Scientist: The target is a bacterial GIY-YIG nuclease family protein: MERDTYKYHLKQGRKVVHKGITDDLDRREIEHQRNYPGARIQQVGRRTSRTAALKWEREGGKRSYRK

The starting design is an 81-residue minibinder: SEAEEERLLEEADERENEYDSVFIALKERYSGSPSKERLLDSKEQRLNAFLDRAEEESPERYYRAVGVVERIVERIEREFQ

Modelled complex:
Amino acid sequence: MERDTYKYHLKQGRKVVHKGITDDLDRREIEHQRNYPGARIQQVGRRTSRTAALKWEREGGKRSYRK
Amino acid sequence: SEAEEERLLEEADERENEYDSVFIALKERYSGSPSKERLLDSKEQRLNAFLDRAEEESPERYYRAVGVVERIVERIEREFQ
Repeated sequence: MERDTYKYHLKQGRKVVHKGITDDLDRREIEHQRNYPGARIQQVGRRTSRTAALKWEREGGKRSYRK
Repeated sequence: SEAEEERLLEEADERENEYDSVFIALKERYSGSPSKERLLDSKEQRLNAFLDRAEEESPERYYRAVGVVERIVERIEREFQ
């Protein structure tokens, strides 16, 4: 089992505007700038397996989709 | 066995999600108190460091350490009610 997945909150100031998971926090933060200019990622907890992170995202996180 | 060990490690990761949720809820509750937020952050960081050390030792030590942390988090949750 690989523990390679980060759980995170995306924050504008003190406000959480999105929750997600990624294998690369820095890349994901850059990707978010299109929809959330100036936002910053705050890691939640420790990195986990992808399976556990996905469970967290579905149960405790809130996805933000723009499609 | 290797399969059983992997299952236990996955279970431990999911249990970590539960205590992450406790700290998230507590930090939201005390968002108007920077000192309480810093205290909660400090407690969370200490627990995470404990788990990091256990994980470095072995998968079995990590699994046991998650159980210890769960009891500590339950106490913290009661103290901050």

How does it sit?

Colleague: Its first helix lies along the target, with D13, E14, E16 and D20 forming salt bridges to target R3, K55, R46 and K7. Helix 2 meets target R3, R14 and R46, and helix 3 also reaches that R3. All structures and binding effects here are computed, so however plausible, they are unmeasured. Each design comes from the best so far, the parent.

Scientist: In helix 1, E10 touches target M1 and T51 and hydrogen-bonds to S49 and the A52 backbone. Binder D20 meets target K7 and V44. Give me a call on E10D+D20S: keep, cut, or indifferent?

Colleague: Cut; predicted binding worsens. No reliable placement emerges. Both side chains shorten and one loses its charge, which may leave their partners unsatisfied.

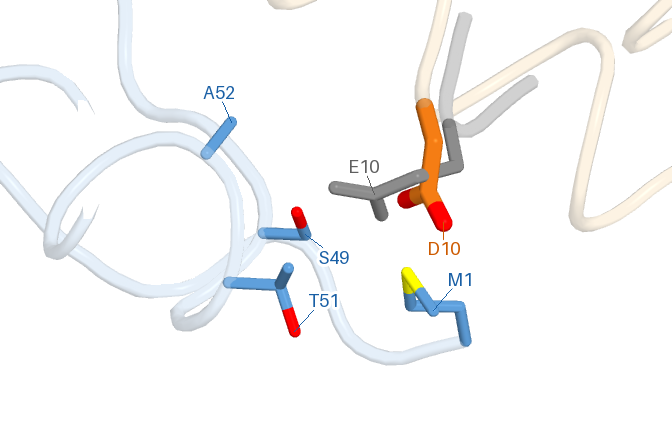
E10D beside target M1, S49, T51 and A52, with the old side chain gray, the new one orange and target residues blue. These views use one predicted model apiece and draw its polar contacts as dashes; a bond that most other predictions lack is treated as absent in the text.

Scientist: E16 pairs with target R3 and R46, while I24 rests against target H9 and V44. Is E16A+I24R predicted to bind more strongly?

Colleague: No, it appears weaker, and is modelled in a different pose. A16 touches target R46 but cannot form salt bridges, and R24 lies near target R47. Lost attraction and added repulsion could both contribute.

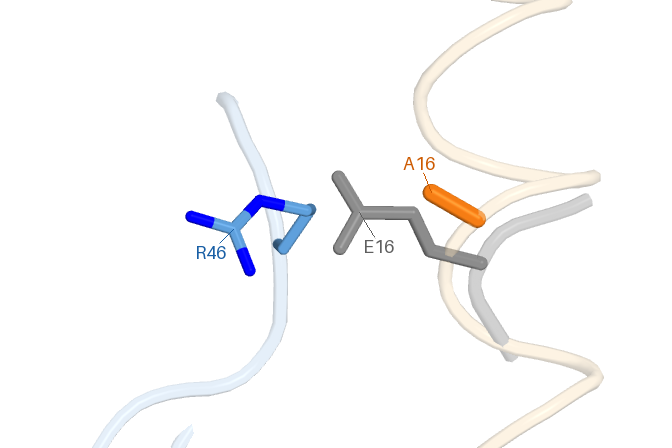
E16A near target R46, with the old binder laid onto the new pose.

Scientist: L9 touches target M1, E10 lies by target S49 and T51, and S21, further along helix 1, has no lasting contact. Would L9I+E10I+S21H help or hurt?

Colleague: Help, greatly, by prediction, so this becomes the parent. I9 reaches target M1 and R3, I10 gives up the hydrogen bonds but still meets target M1 and T51, and H21 grazes target W56. Isoleucine may suit position 10 because burying it costs less than burying a charge, though the swaps share the credit.

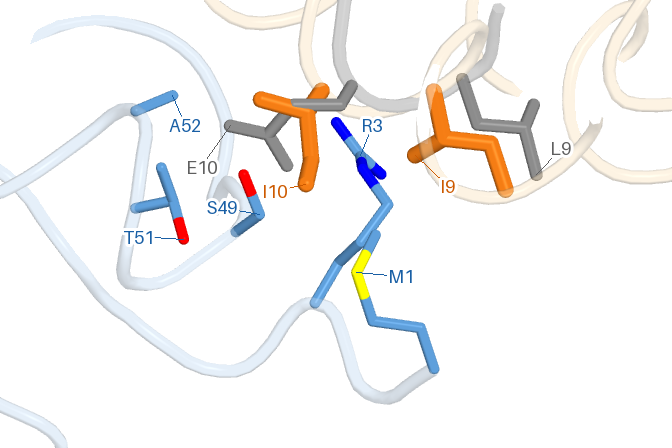
E10I and L9I with target M1, R3, S49, T51 and A52.

Scientist: In helix 2, N48 leans on target R46, and E55 bridges target R3 and R46. Is N48E+E55Y deleterious to binding?

Colleague: Yes, it is predicted to be severely deleterious, with no dependable pose. Tyrosine cannot replace the charge between those arginines, and an acid at 48 apparently fails to compensate.

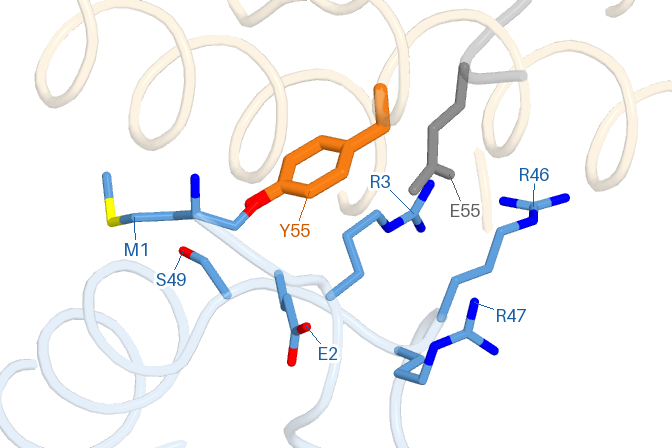
E55Y amid target residues including R3, R46 and R47.

Scientist: Neither A12 in helix 1 nor D41 in helix 2 steadily touches the target. Keep, cut, or indifferent on A12G+D41E?

Colleague: Cut; computed binding worsens. Neither new residue engages the target, so the contacts don't explain it. Glycine's flexibility might destabilize the helix.

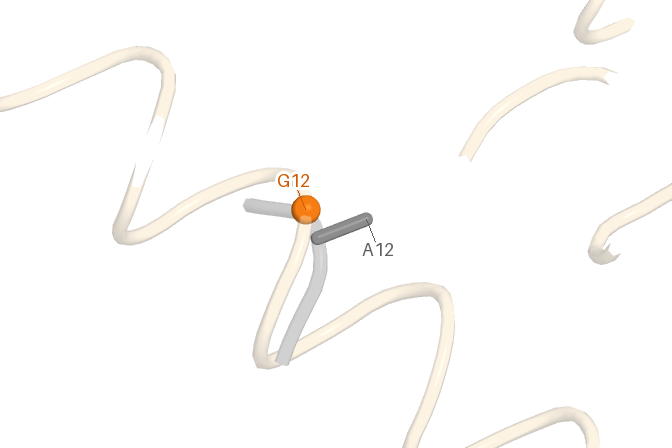
A12G, with no target residue close enough to draw.

Scientist: D13 pairs with target R3, hydrogen-bonds to target T48 and S49, and touches its A52. Binder loop residue S31 now has no regular partner. Is D13Y+S31Y expected to bind more strongly?

Colleague: No, the prediction is far weaker binding and no settled placement. A bulky ring probably cannot reproduce the aspartate's compact polar network.

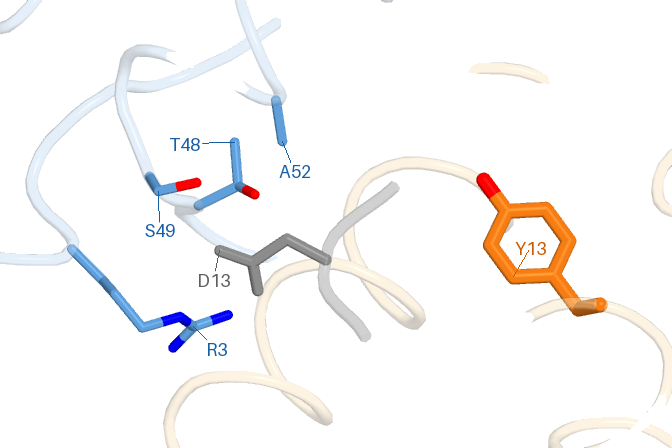
D13Y laid onto the earlier pose, beside target R3, T48, S49 and A52.

Scientist: H21 only brushes target W56, and Y62 in helix 3 hydrogen-bonds to target R3. Would H21D+Y62Q help or hurt the interaction?

Colleague: Help, according to the prediction, and both swaps join the parent. D21 hydrogen-bonds to target W56 and lies against target R63, while Q62 just skims target R3 and R46. Aspartate plausibly suits an indole NH with an arginine nearby, although its effect isn't isolated.

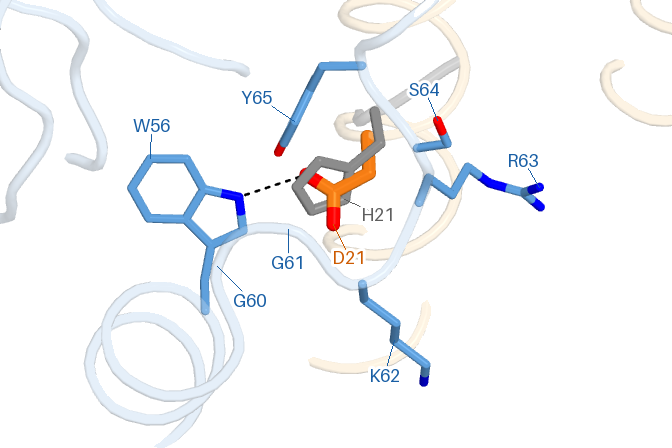
H21D with target W56 and the stretch from G60 to Y65.

Scientist: D21 now holds target W56 and R63, while D41 remains unengaged. Is D21H+D41E deleterious?

Colleague: Yes, modelled binding weakens. H21 touches target R63 and S64 without the tryptophan bond, and E41 finds no partner. The binder shifts, and D13 loses its salt bridge to target R3. That fits the idea that D21 helps position the helix.

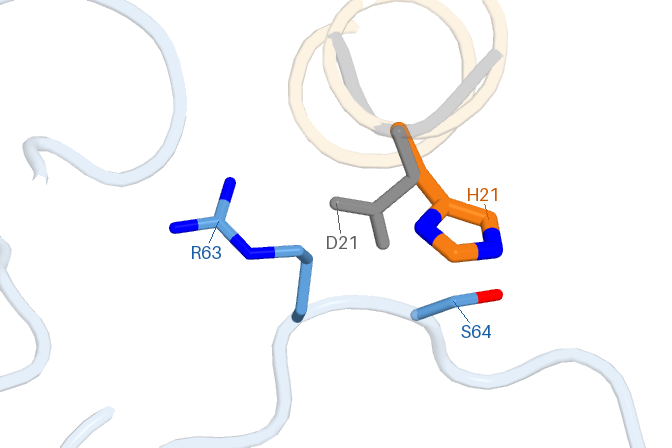
D21H near target R63 and S64, with the old binder laid onto the new pose.

Scientist: I10 rests on target T51, E18 sits near the like-charged target E59, and E55 bridges target R3 and R46. What's your call on I10V+E18Q+E55N?

Colleague: Cut; binding is predicted to worsen. V10 retains target T51, Q18 has no stable contact, and N55 hardly reaches the arginines. Losing salt bridges may outweigh any relief from repulsion.

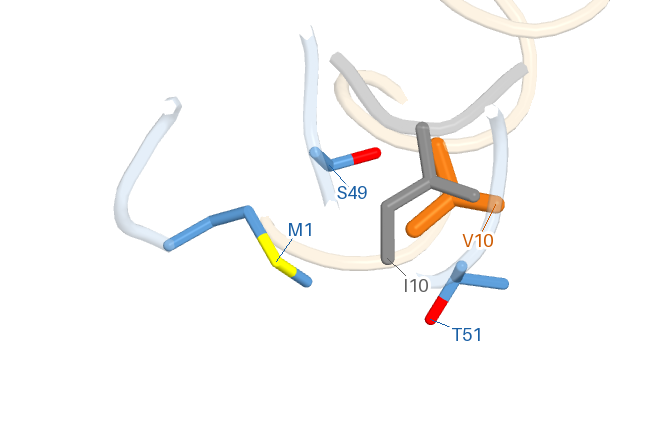
I10V beside target M1, S49 and T51.

Scientist: N17 hydrogen-bonds to target K7 and the A52 backbone, and touches target W56. I10 meets target T51, and D21 target W56 and R63. Is I10E+N17D+D21A predicted to bind more strongly?

Colleague: No, it appears much weaker in the model. The binder sits differently, with E10 and A21 unengaged and D17 paired with target K15. Aspartate lacks asparagine's hydrogen-bond donor, which may help dislodge the helix.

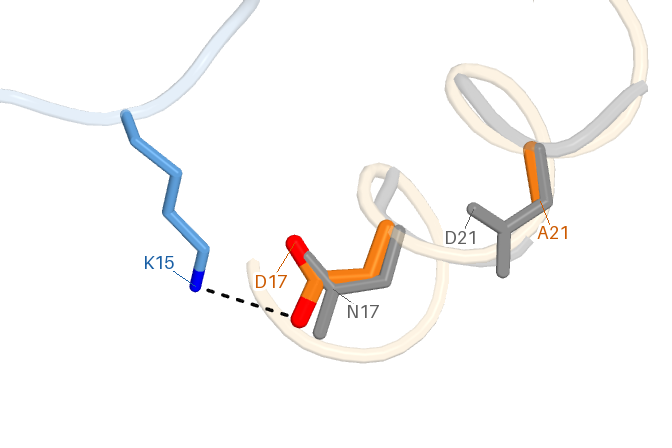
N17D and D21A with target K15, the old binder laid onto the new pose.

Scientist: D13 has its network around target R3, T48 and S49, and D21 its bond to target W56. Would D13Y+D21M help or hurt?

Colleague: Hurt, with a large predicted loss. In a shifted pose, Y13 lies against target M1, R3 and S49, and M21 only grazes target H9 and W56. Bulk seems a poor substitute for either aspartate's polar bonds.

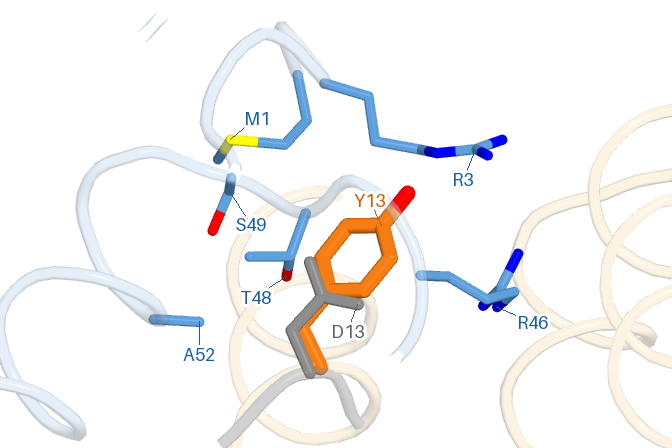
D13Y among target M1, R3, R46, T48, S49 and A52.

Scientist: E28, late in helix 1, touches target Y65, and L51 in helix 2 sits against target R46. Is E28V+L51W deleterious?

Colleague: Yes, strongly so by prediction, and no convincing pose remains. Tryptophan may crowd the arginine, while valine has less reach than glutamate and suits helices less well.

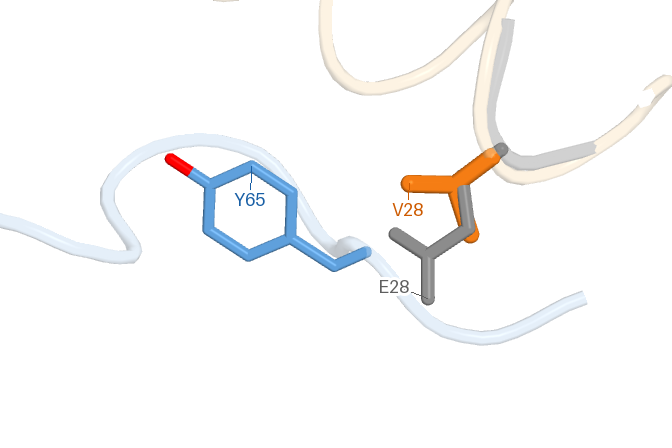
E28V laid onto the earlier pose, near target Y65.

Scientist: E6, early in helix 1, hydrogen-bonds to the target's M1 backbone. D20 pairs with target K7, and E55 with target R3 and R46. Keep, cut, or indifferent on E6F+D20Y+E55F?

Colleague: Cut; computed binding falls sharply. F6 touches target M1, Y20 target V44 and G45, and F55 target R3. Each ring finds a surface, but that probably cannot repay the lost hydrogen bond and charge pairs.

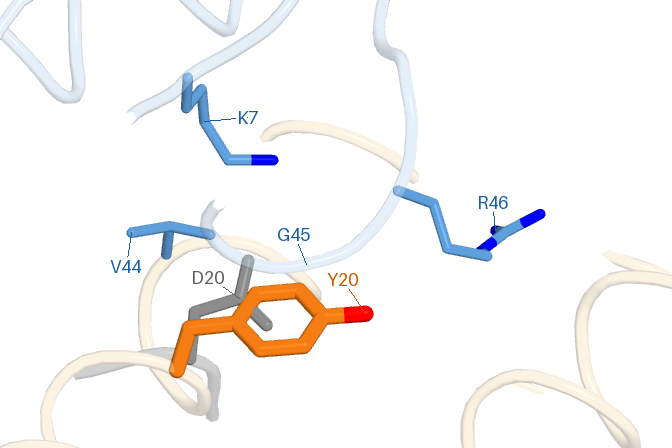
D20Y with target K7, V44, G45 and R46.

Scientist: I10 contacts target T51, E18 neighbours target E59, and D21 engages target W56 and R63. Is I10E+E18D+D21S expected to bind more tightly?

Colleague: No, it is modelled as far weaker. E10 keeps target T51 and bonds to target S49, while D18 and S21 lack lasting contacts. D13 loses hydrogen bonds to the side chains of target T48 and S49, so E10 may compete with it, compounding the loss at 21.

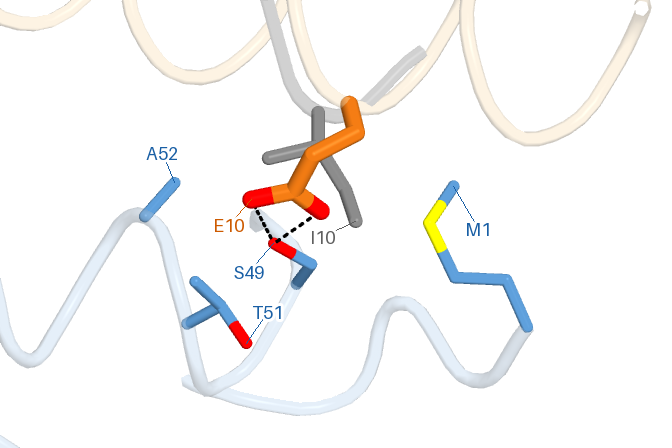
I10E beside target M1, S49, T51 and A52.

Scientist: E6 holds target M1, E16 pairs with target R46, and Q62 skims target R3 and R46. Would E6K+E16W+Q62Y help or hurt?

Colleague: Hurt, badly, the prediction says. K6 touches target E2, W16 lies on target R46 without a salt bridge, and Y62 regains its bond to target R3. D21 also loses its bond to target W56. Removing acids opposite such a basic surface is a likely cause.

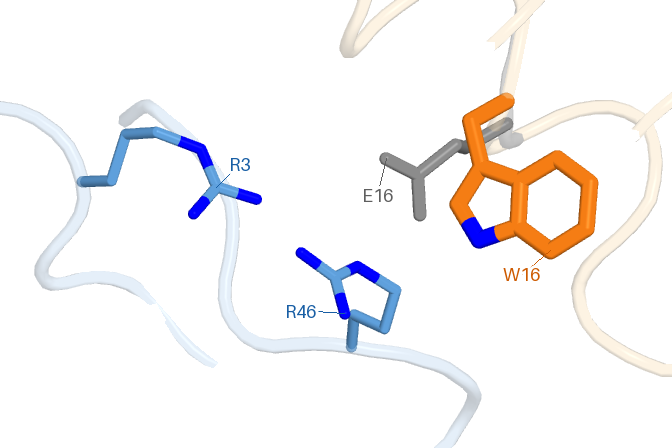
E16W with target R3 and R46.

Scientist: I9 touches target M1 and R3, and E77 in helix 3 pairs with target R63. Is I9M+E77W deleterious?

Colleague: No, it is predicted to be about neutral, so the parent stays. M9 keeps only target M1, while W77 trades the salt bridge for contact with target Y65 and K67. Gains and losses may cancel.

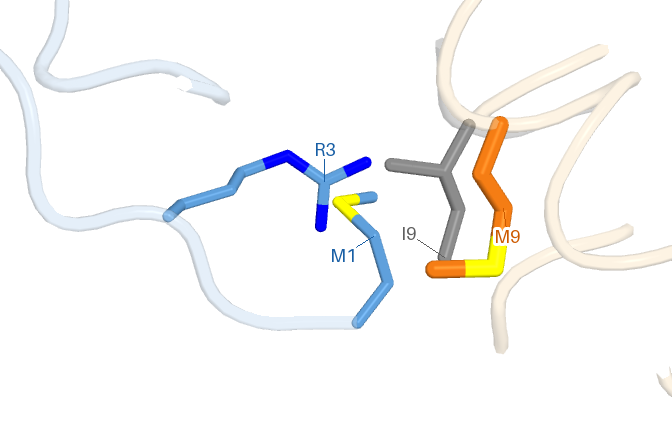
I9M next to target M1 and R3.

Scientist: E28 reaches target Y65, and E55 spans target R3 and R46. Give me a call on E28D+E55D.

Colleague: Cut; expected binding worsens. D55 keeps both salt bridges, but D28 no longer holds target Y65. With charge unchanged, shorter reach or aspartate's lower helix preference may be responsible.

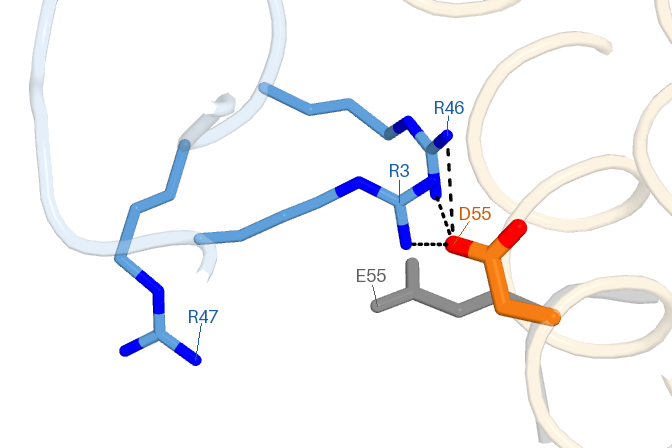
E55D with target R3, R46 and R47.

Scientist: L51 leans on target R46, and Q62 lightly contacts target R3 and R46. Is L51V+Q62H predicted to bind more strongly?

Colleague: No, much more weakly, as computed. V51 still meets target R46 and H62 brushes target R3, but the binder shifts, parting I10 from target T51 and breaking D13's salt bridge. Leucine's shape may help seat the binder, though the local contacts hardly explain so large a loss.

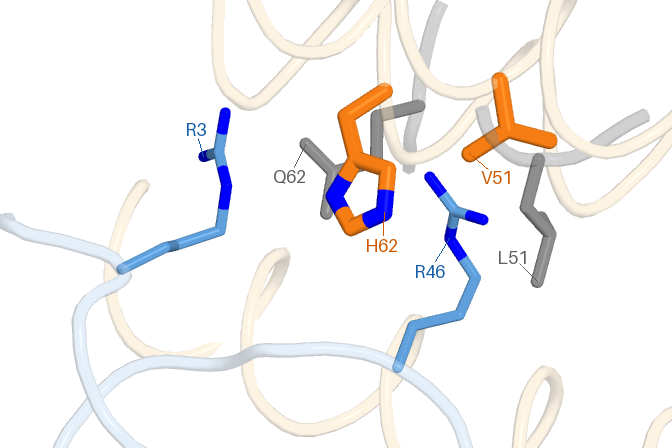
L51V and Q62H beside target R3 and R46.

Scientist: Which design comes out best overall?

Colleague: The one carrying L9I+E10I+S21D+Y62Q relative to the start. It is predicted to bind far better, with a confidently modelled interface: SEAEEERLIIEADERENEYDDVFIALKERYSGSPSKERLLDSKEQRLNAFLDRAEEESPERQYRAVGVVERIVERIEREFQ

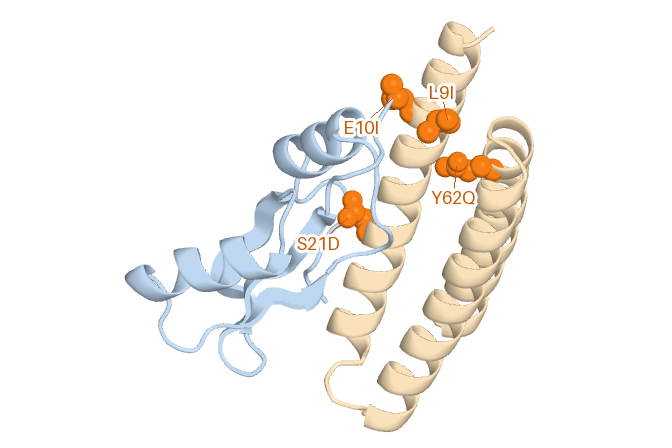
The final complex, with the target pale blue, the binder pale orange and side chains that differ from the start as orange spheres.

Scientist: So what does this target want from a binder?

Colleague: The predictions favor an acidic helix with a few well-placed nonpolar side chains, though swaps always come in groups, so individual preferences are inferred. At the centre, D13 ties together target R3, T48 and S49, N17 offers an amide to target K7 and A52, and D21 accepts a hydrogen bond from target W56. Around them, D20 pairs with target K7, E16 with target R46, and E55 with target R3 and R46.

For packing, they favor isoleucines at 9 and 10 against target M1 and T51, I24 against target H9 and V44, L51 against target R46, and enough length at 28 to reach target Y65. Positions 9 and 77 show some latitude. They argue against replacing the central acids with aromatic rings, adding positive charge near the target's arginines, returning an acid to position 10, resizing L51, or putting glycine in the main binding helix.